The target is a TIGR01244 family protein from Gammaproteobacteria.

Target sequence: MDNKQLTPQLHVASQISKDDIAAIAAQGFKVILNNRPDGEGEDQPLAAEIEAEAKAHGIEYIYQPVVGTAITDEDVENFGNTIANNDGPIFAHCRTGTRCTILWMLSQAKNQSADELLATAAKAGYSLEQVRGRLEGLNKERAGSA

Starting minibinder sequence: SDEEIKKRLKKYKEPKILFYAYKYFKKKLPNLTLENFIKFLEKYVKEKGEEALFNLFDINPEIAEEKLKEFLKQ

The predicted pose of the binder on its target:
């Protein structure tokens, strides 16, 4: 597995299997956040199978499936609430880690500029300039709602 | 039907990404049909490959919309 750090408390990663859980536990993660709907890909492990293994290692498992084509405001709010309500460290995953990273950026746009968020994502290996317009739109809404 | 759509998409490695994409864009693009969506998929895979297709819909939905609109004008 190849998790990337976005913040001191949040890592993002591609699809995992139950065989990855021991290593995730050994790295000290307290929460696994799964953003990938069951049955998305042919060889995708079931969320319930991973959850059972996570619980056996004392890791809290959170299933918050998000369809990448149609990320909703509720998806973003749920992601933001999960990372805010857990001191971490949190291991978030989807298909490639990209969906989790986009969710994180959108959830933080009320608190950070598009430049800051894109730089953080790029440092983690996610080149996501296509999200800039969405982030800048949310940055303006933050300013307007004050 | 959803079952017919799923049957047409089973040959792809990430069939549910494409299923969700069709359902989403069908609501936004009134001229989108299953047949012209499948033709779009086949052309895109031939030109760019399956992985680019999945990334198009999974992480670039605004670009996907532009490309679908352009395809439908033909």
């Amino acid at each position: 597995m190849d998790n990337k750090q976005l913040t001191p408390q949040l890592h993002v990663a591609s699809q995992i299997s139950k065989d990855d859980i021991a290593a995730i536990a050994a790295q000290g993660f307290k929460v696994i956040l799964n953003n990938r709907p069951d049955g998305e890909g042919e060889d995708q492990p079931l969320a319930a199978e991973i959850e059972a293994e996570a619980k056996a290692h004392g890791i809290e498992y959170i299933y918050q499936p998000v369809v990448g084509t149609a990320i909703t405001d509720e998806d973003v709010e749920n992601f933001g609430n999960t990372i805010a309500n857990n001191d971490g460290p949190i291991f978030a995953h989807c298909r490639t880690g990209t969906r989790c990273t986009i969710l994180w950026m959108l959830s933080q746009a009320k608190n950070q500029s598009a430049d800051e968020l894109l730089a953080t994502a790029a440092k983690a290996g996610y080149s996501l300039e296509q999200v800039r317009g969405r982030l800048e739109g949310l940055n303006k809404e933050r300013a307007g709602s004050a | 039907s959803d079952e017919e759509i799923k049957k047409r998409l089973k040959k792809y490695k990430e069939p549910k990404i494409l299923f969700y994409a069709y359902k989403y864009f069908k609501k936004k693009l009134p001229n989108l049909t299953l047949e012209n969506f499948i033709k779009f998929l086949e052309k895109y895979v031939k030109e760019k490959g399956e992985e680019a297709l999945f990334n198009l819909f999974d992480i670039n939905p605004e670009i996907a919309e532009e490309k679908l609109k352009e395809f439908l004008k033909q």

All structures and binding effects described here are computed, and would have to be confirmed by experiment.

The first round changes binder Glu14 to Asp, and predicted binding is reduced. In the starting design, this loop glutamate forms a salt bridge with target Arg36 and rests against target Arg95, despite the like charge of target Glu40 nearby. The variant cannot be placed reliably on the target. Aspartate keeps the charge but is one carbon shorter, so reach may matter here. The starting design remains the parent, the best design so far, on which the next replacement is made.

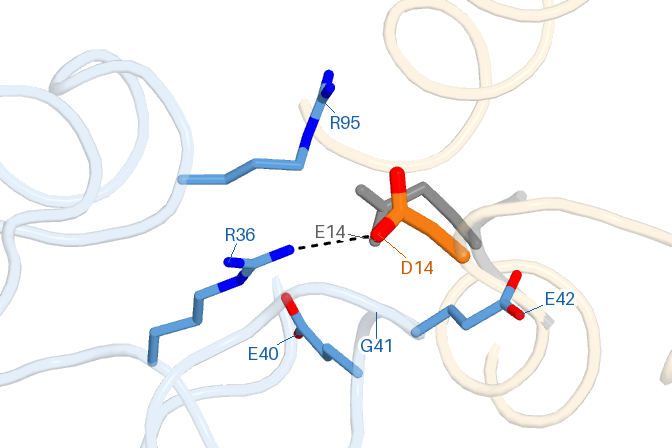
Binder Glu14 to Asp, with the old side chain in gray, the new one in orange, and target residues including Arg36, Glu40 and Arg95 in blue. The close-ups each come from a single predicted structure, whose polar contacts are dashed; some don't hold up in repeat predictions, and the text doesn't count them.

Pro61 to Tyr, in the binder's helix 5, is predicted to be highly damaging. The proline lies against target Thr69, whereas the tyrosine variant has no dependable binding pose. A large aromatic ring may not fit where the compact proline sits. Pro61 stays.

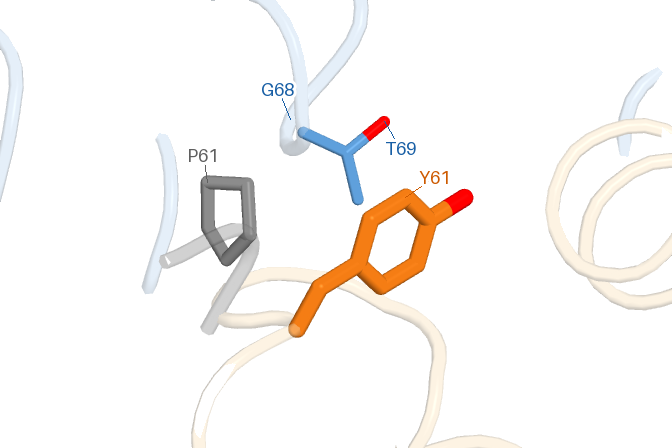
Binder Pro61 to Tyr, beside target Gly68 and Thr69.

Next, binder Tyr24 to Leu in helix 2 gives lower predicted affinity. Tyr24 covers Thr69 and Ala70 in a target loop, and with leucine the arrangement of the complex becomes uncertain. The smaller, branched side chain is perhaps a poor substitute for a broad ring, and the parent keeps its tyrosine.

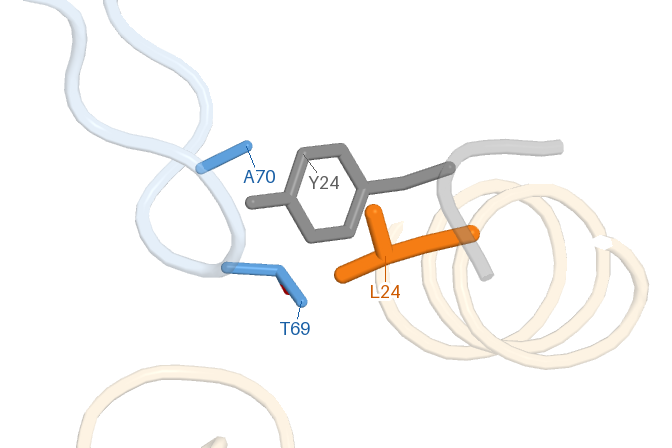
Binder Tyr24 to Leu, with target Thr69 and Ala70.

In the binder's helix 4, Asp58 to Tyr is predicted to weaken binding greatly. The aspartate makes salt bridges with target Arg95 and Arg99. No trustworthy pose emerges for the variant, but a neutral tyrosine cannot supply this charge pairing, which is the likely cost. The replacement is discarded.

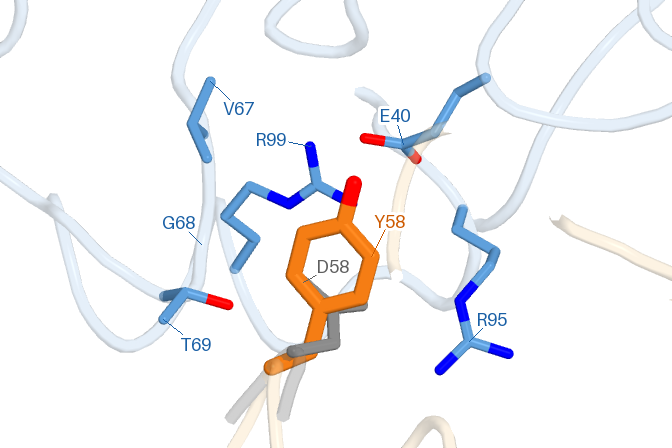
Binder Asp58 to Tyr, overlaid on the parent's pose near target Arg95 and Arg99.

Binder Ile17 to Trp, in helix 2, is far inferior by the score. The isoleucine nestles against target Glu40 and Arg95. Tryptophan is much bulkier and may crowd this spot, although the variant is modelled with too little certainty to show how. Ile17 is retained.

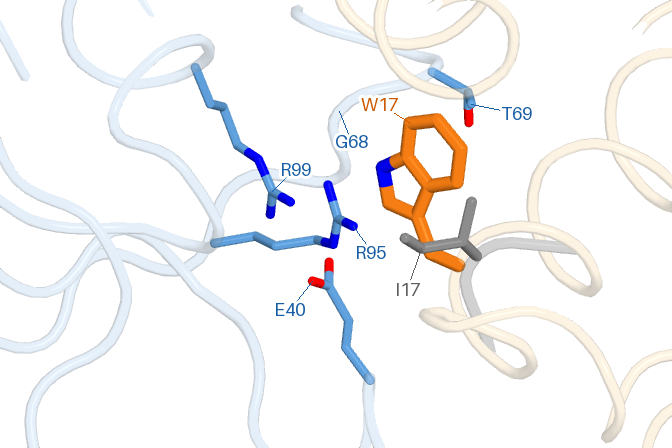
Binder Ile17 to Trp, among target residues including Glu40, Arg95 and Arg99.

With binder Lys16 to Leu, also in helix 2, predicted binding is improved. Both side chains lie against target Gly39 and Glu40, but Leu16 adds a hydrogen bond between its own backbone and that of Glu40. The lysine makes no salt bridge despite its acidic neighbor, so its charge seems dispensable, and leucine may let the two backbones settle closer. This variant becomes the parent.

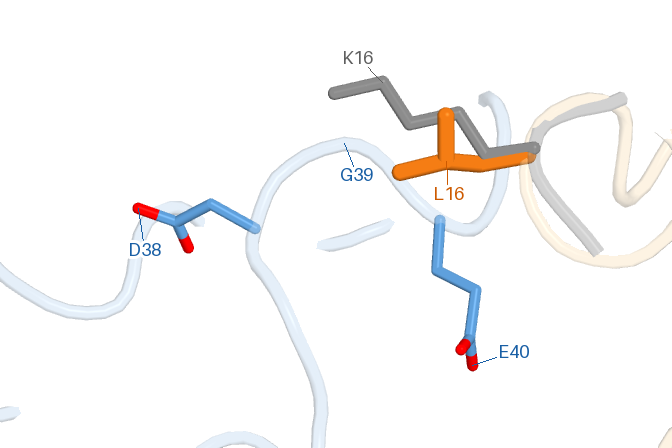
Binder Lys16 to Leu, alongside target Asp38, Gly39 and Glu40.

The following round changes Phe25 to Asp in the binder's helix 2, and predicted affinity is much lower. The phenyl ring leans on target Thr69, while the aspartate variant finds no well-defined position. Plausibly, a short carboxylate gives up that packing and is costly to strip of water without a positive partner. The parent is unchanged.

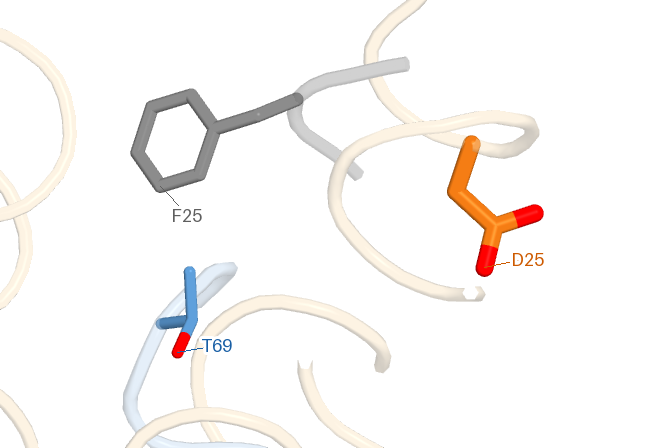
Binder Phe25 to Asp, superimposed on the parent's pose beside target Thr69.

Binder Tyr20 to Ile, on the same helix, is predicted to be severely damaging. Both residues touch target Val67, so the contacts do not explain the loss. Keeping a contact partner evidently does not guarantee keeping predicted affinity, and Tyr20 stays.

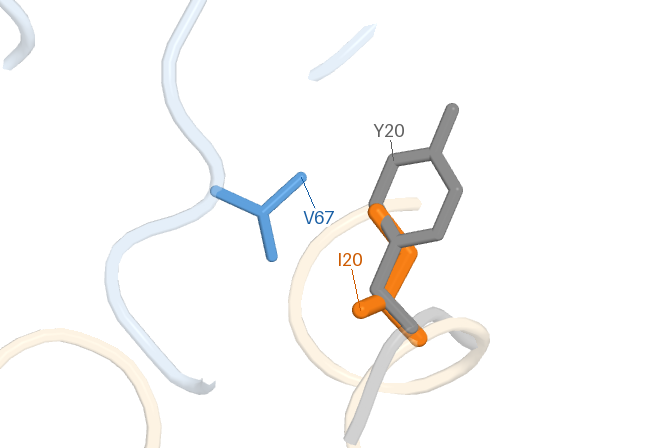
Binder Tyr20 to Ile, next to target Val67.

Back in helix 4, binder Asp58 to His sharply reduces predicted binding. As with tyrosine, a residue that bridges target Arg95 and Arg99 gives way to a larger, mostly neutral ring, and the complex can no longer be modelled with confidence. The two rounds together suggest that these arginines favor a small, negatively charged partner. The aspartate is kept.

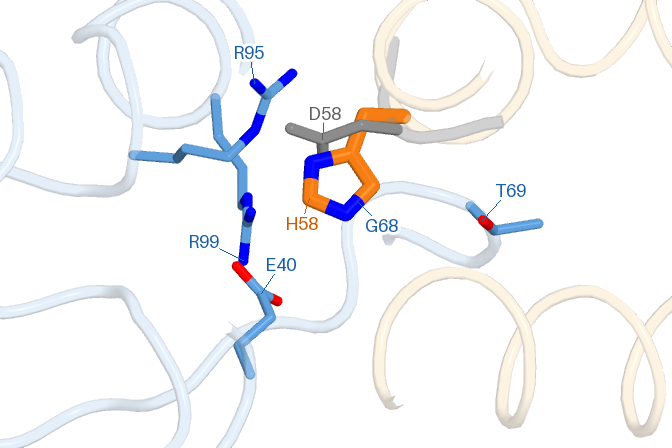
Binder Asp58 to His, laid onto the parent's pose near target Arg95 and Arg99.

Binder Phe25 to Arg is predicted to be tolerated, with about the same result as the parent. Arginine exchanges the ring's packing against target Thr69 for a hydrogen bond to it, while binder Glu14 loses a hydrogen bond to the backbone of target Gly41. Unlike aspartate, a long, positive side chain can apparently serve here. With no clear gain, the parent keeps Phe25.

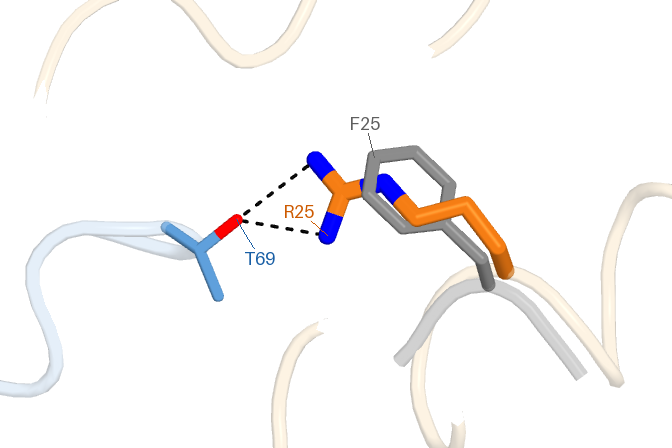
Binder Phe25 to Arg, with target Thr69.

Ile59 to Glu, in the binder's helix 4, is predicted to strengthen binding greatly. Isoleucine packs against Thr98 and Ile102 in a target helix. Glutamate gives up Ile102, but keeps the Thr98 packing and a backbone hydrogen bond to target Gln130. It also adds a salt bridge with target Arg95 and hydrogen bonds to target Thr96 and Thr98. The likely lesson is that a site filled by a hydrophobic residue can hold unused polar partners, here an arginine and threonines well suited to a carboxylate. Glu59 joins Leu16 in the new parent.

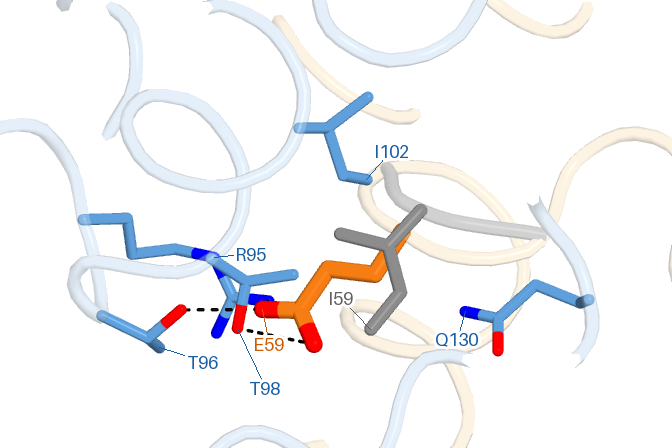
Binder Ile59 to Glu, with target Arg95, Thr96, Thr98, Ile102 and Gln130.

On the same binder helix, Asn55 to Trp lowers predicted affinity. Asparagine hydrogen-bonds to target Arg95, which tryptophan only grazes. Binder Glu59 gains packing against target Thr96, but this apparently does not make up for the missing bond. Asn55 remains.

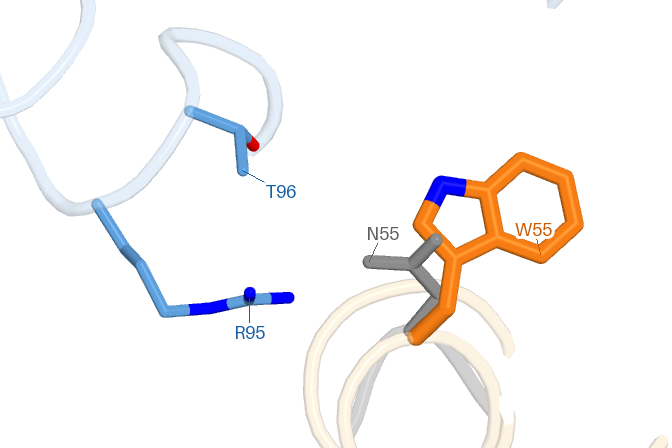
Binder Asn55 to Trp, near target Arg95 and Thr96.

One residue earlier in helix 4, binder Phe54 to Tyr leaves predicted binding essentially unchanged. Either ring makes only glancing contact with target Arg95, so the added hydroxyl seems to find no partner on the target. The hydrogen bond from binder Glu14 to the backbone of target Gly41 disappears, again without evident cost. The replacement is not carried forward.

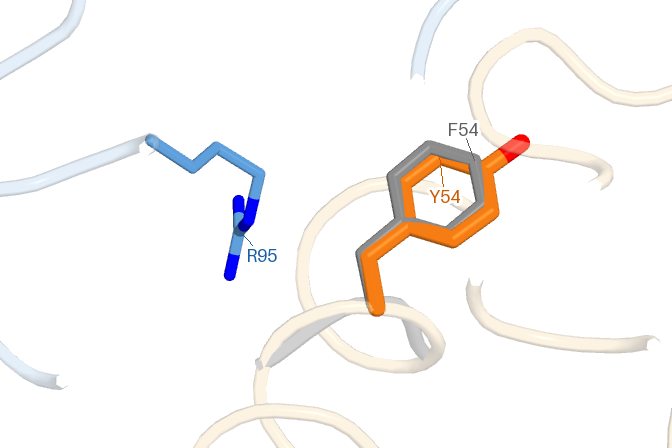
Binder Phe54 to Tyr, beside target Arg95.

The next round pairs binder Phe54 to Ala in helix 4 with Ile63 to Lys in helix 5, and the combination is predicted to be advantageous. Ala54, like the phenylalanine, hardly meets target Arg95, and neither residue at position 63 has a steady target contact. Binder Asn60 even loses its hydrogen bond to target Gln130. These contacts do not account for the gain, and neither replacement can be credited alone. Both enter the parent.

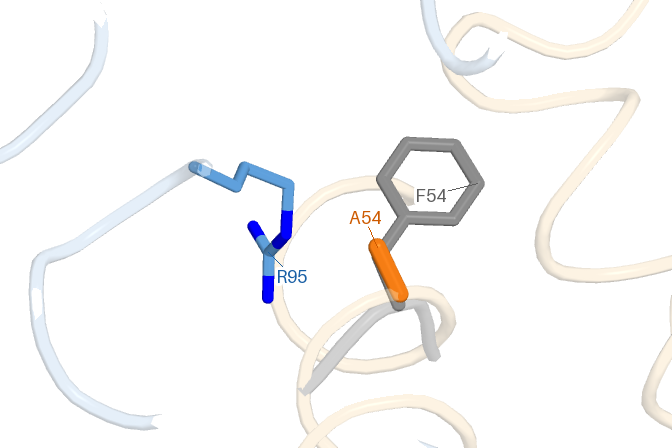
Binder Phe54 to Ala, with target Arg95.

Binder Glu59 to Asp together with Glu62 to Met, in helices 4 and 5 respectively, is inferior by the score. Asp59 preserves most of the glutamate's contacts, including the salt bridge with target Arg95, but lacks the hydrogen bond to target Thr98. Met62 rests on target Gln130, which Glu62 only brushes. Elsewhere, binder Ala54 gains a backbone hydrogen bond to target Arg95, and binder Glu14 stops packing against that arginine. The shorter reach of aspartate could explain the decline, but its effect cannot be separated from the methionine's. Neither is kept.

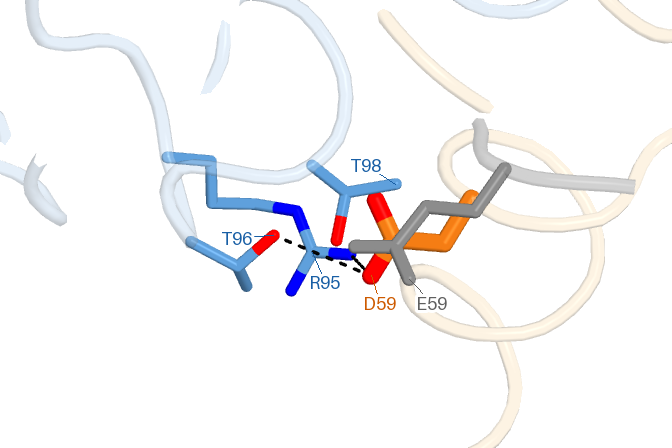
Binder Glu59 to Asp, with target Arg95, Thr96 and Thr98.

After binder Ala54 to Ile, predicted affinity is about the same. Isoleucine packs against target Arg95 where alanine scarcely reaches it, yet the extra contact brings no clear benefit. Taken with the tyrosine round, this suggests that side-chain contact from position 54 matters little. The parent retains Ala54.

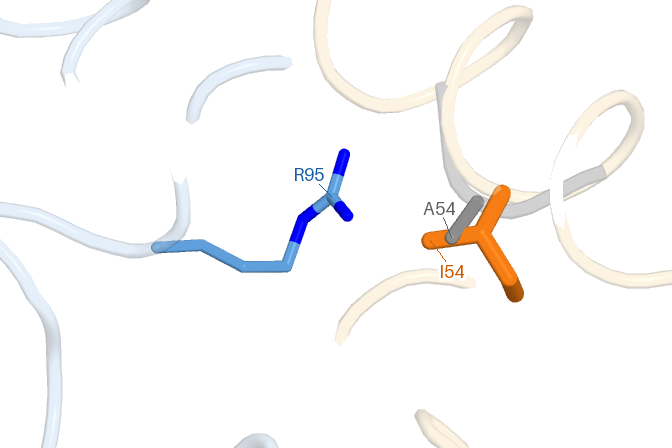
Binder Ala54 to Ile, next to target Arg95.

Combining binder Leu16 to Val with Glu59 to Lys is predicted to weaken binding drastically. In the parent, Leu16 lies along target Gly39 and Glu40, and Glu59 engages target Arg95, Thr96 and Thr98. The variant has no reliable bound arrangement. Lysine would put a positive charge beside the arginine, and valine is less favorable in a helix than leucine, so either or both may be responsible. The parent stands.

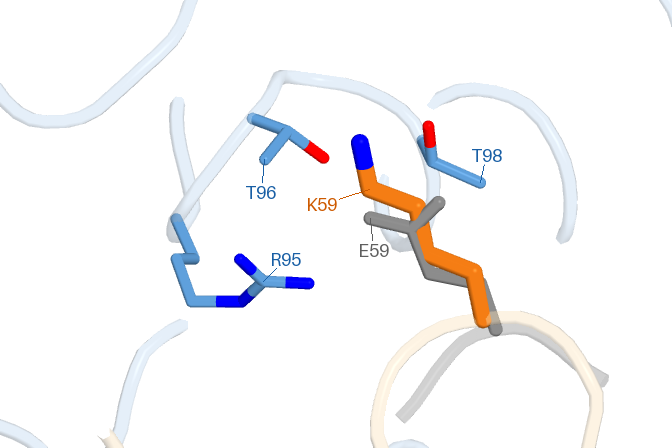
Binder Glu59 to Lys, overlaid on the parent's pose with target Arg95, Thr96 and Thr98.

The best design overall carries Lys16 to Leu, Phe54 to Ala, Ile59 to Glu and Ile63 to Lys. It is far superior to the start by the score, and its interface is predicted with confidence.

Final sequence: SDEEIKKRLKKYKEPLILFYAYKYFKKKLPNLTLENFIKFLEKYVKEKGEEALANLFDENPEKAEEKLKEFLKQ

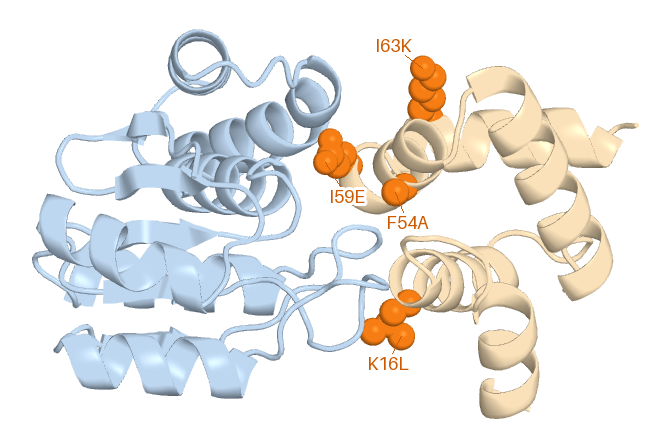
The whole final complex, with the target in pale blue, the binder in pale orange, and side chains that differ from the start as orange spheres.

Against this target, the predictions favor acidic side chains placed to meet its arginines. Binder Asp58 pairs with target Arg95 and Arg99, and binder Glu59 joins target Arg95 while hydrogen-bonding to Thr96 and Thr98. At binder position 14, glutamate is preferred to aspartate opposite target Arg36, and binder Asn55 gives target Arg95 a neutral hydrogen-bond partner.

Along the target's loops, the predictions favor close-fitting nonpolar and aromatic residues. Binder Leu16 and Ile17 sit against target Glu40, binder Tyr20 covers target Val67, and binder Tyr24, Phe25 and Pro61 gather around target Thr69. Backbone hydrogen bonds also link binder Lys13 to target Glu42, binder Leu16 to target Glu40, and binder Phe57 to target Thr69. Binder position 25 accepts arginine too, and position 54 appears permissive, with the benefit of Ala54 and Lys63 shown only as a pair.

On the binder, the predictions argue against replacing the acid at 58 with a neutral ring, putting bulky aromatics at 17, 55 or 61, trading the tyrosines at 20 and 24 for branched aliphatic residues, and placing aspartate at 25. Shortening Glu59 or reversing its charge also looks unfavorable, though each appears only alongside another replacement.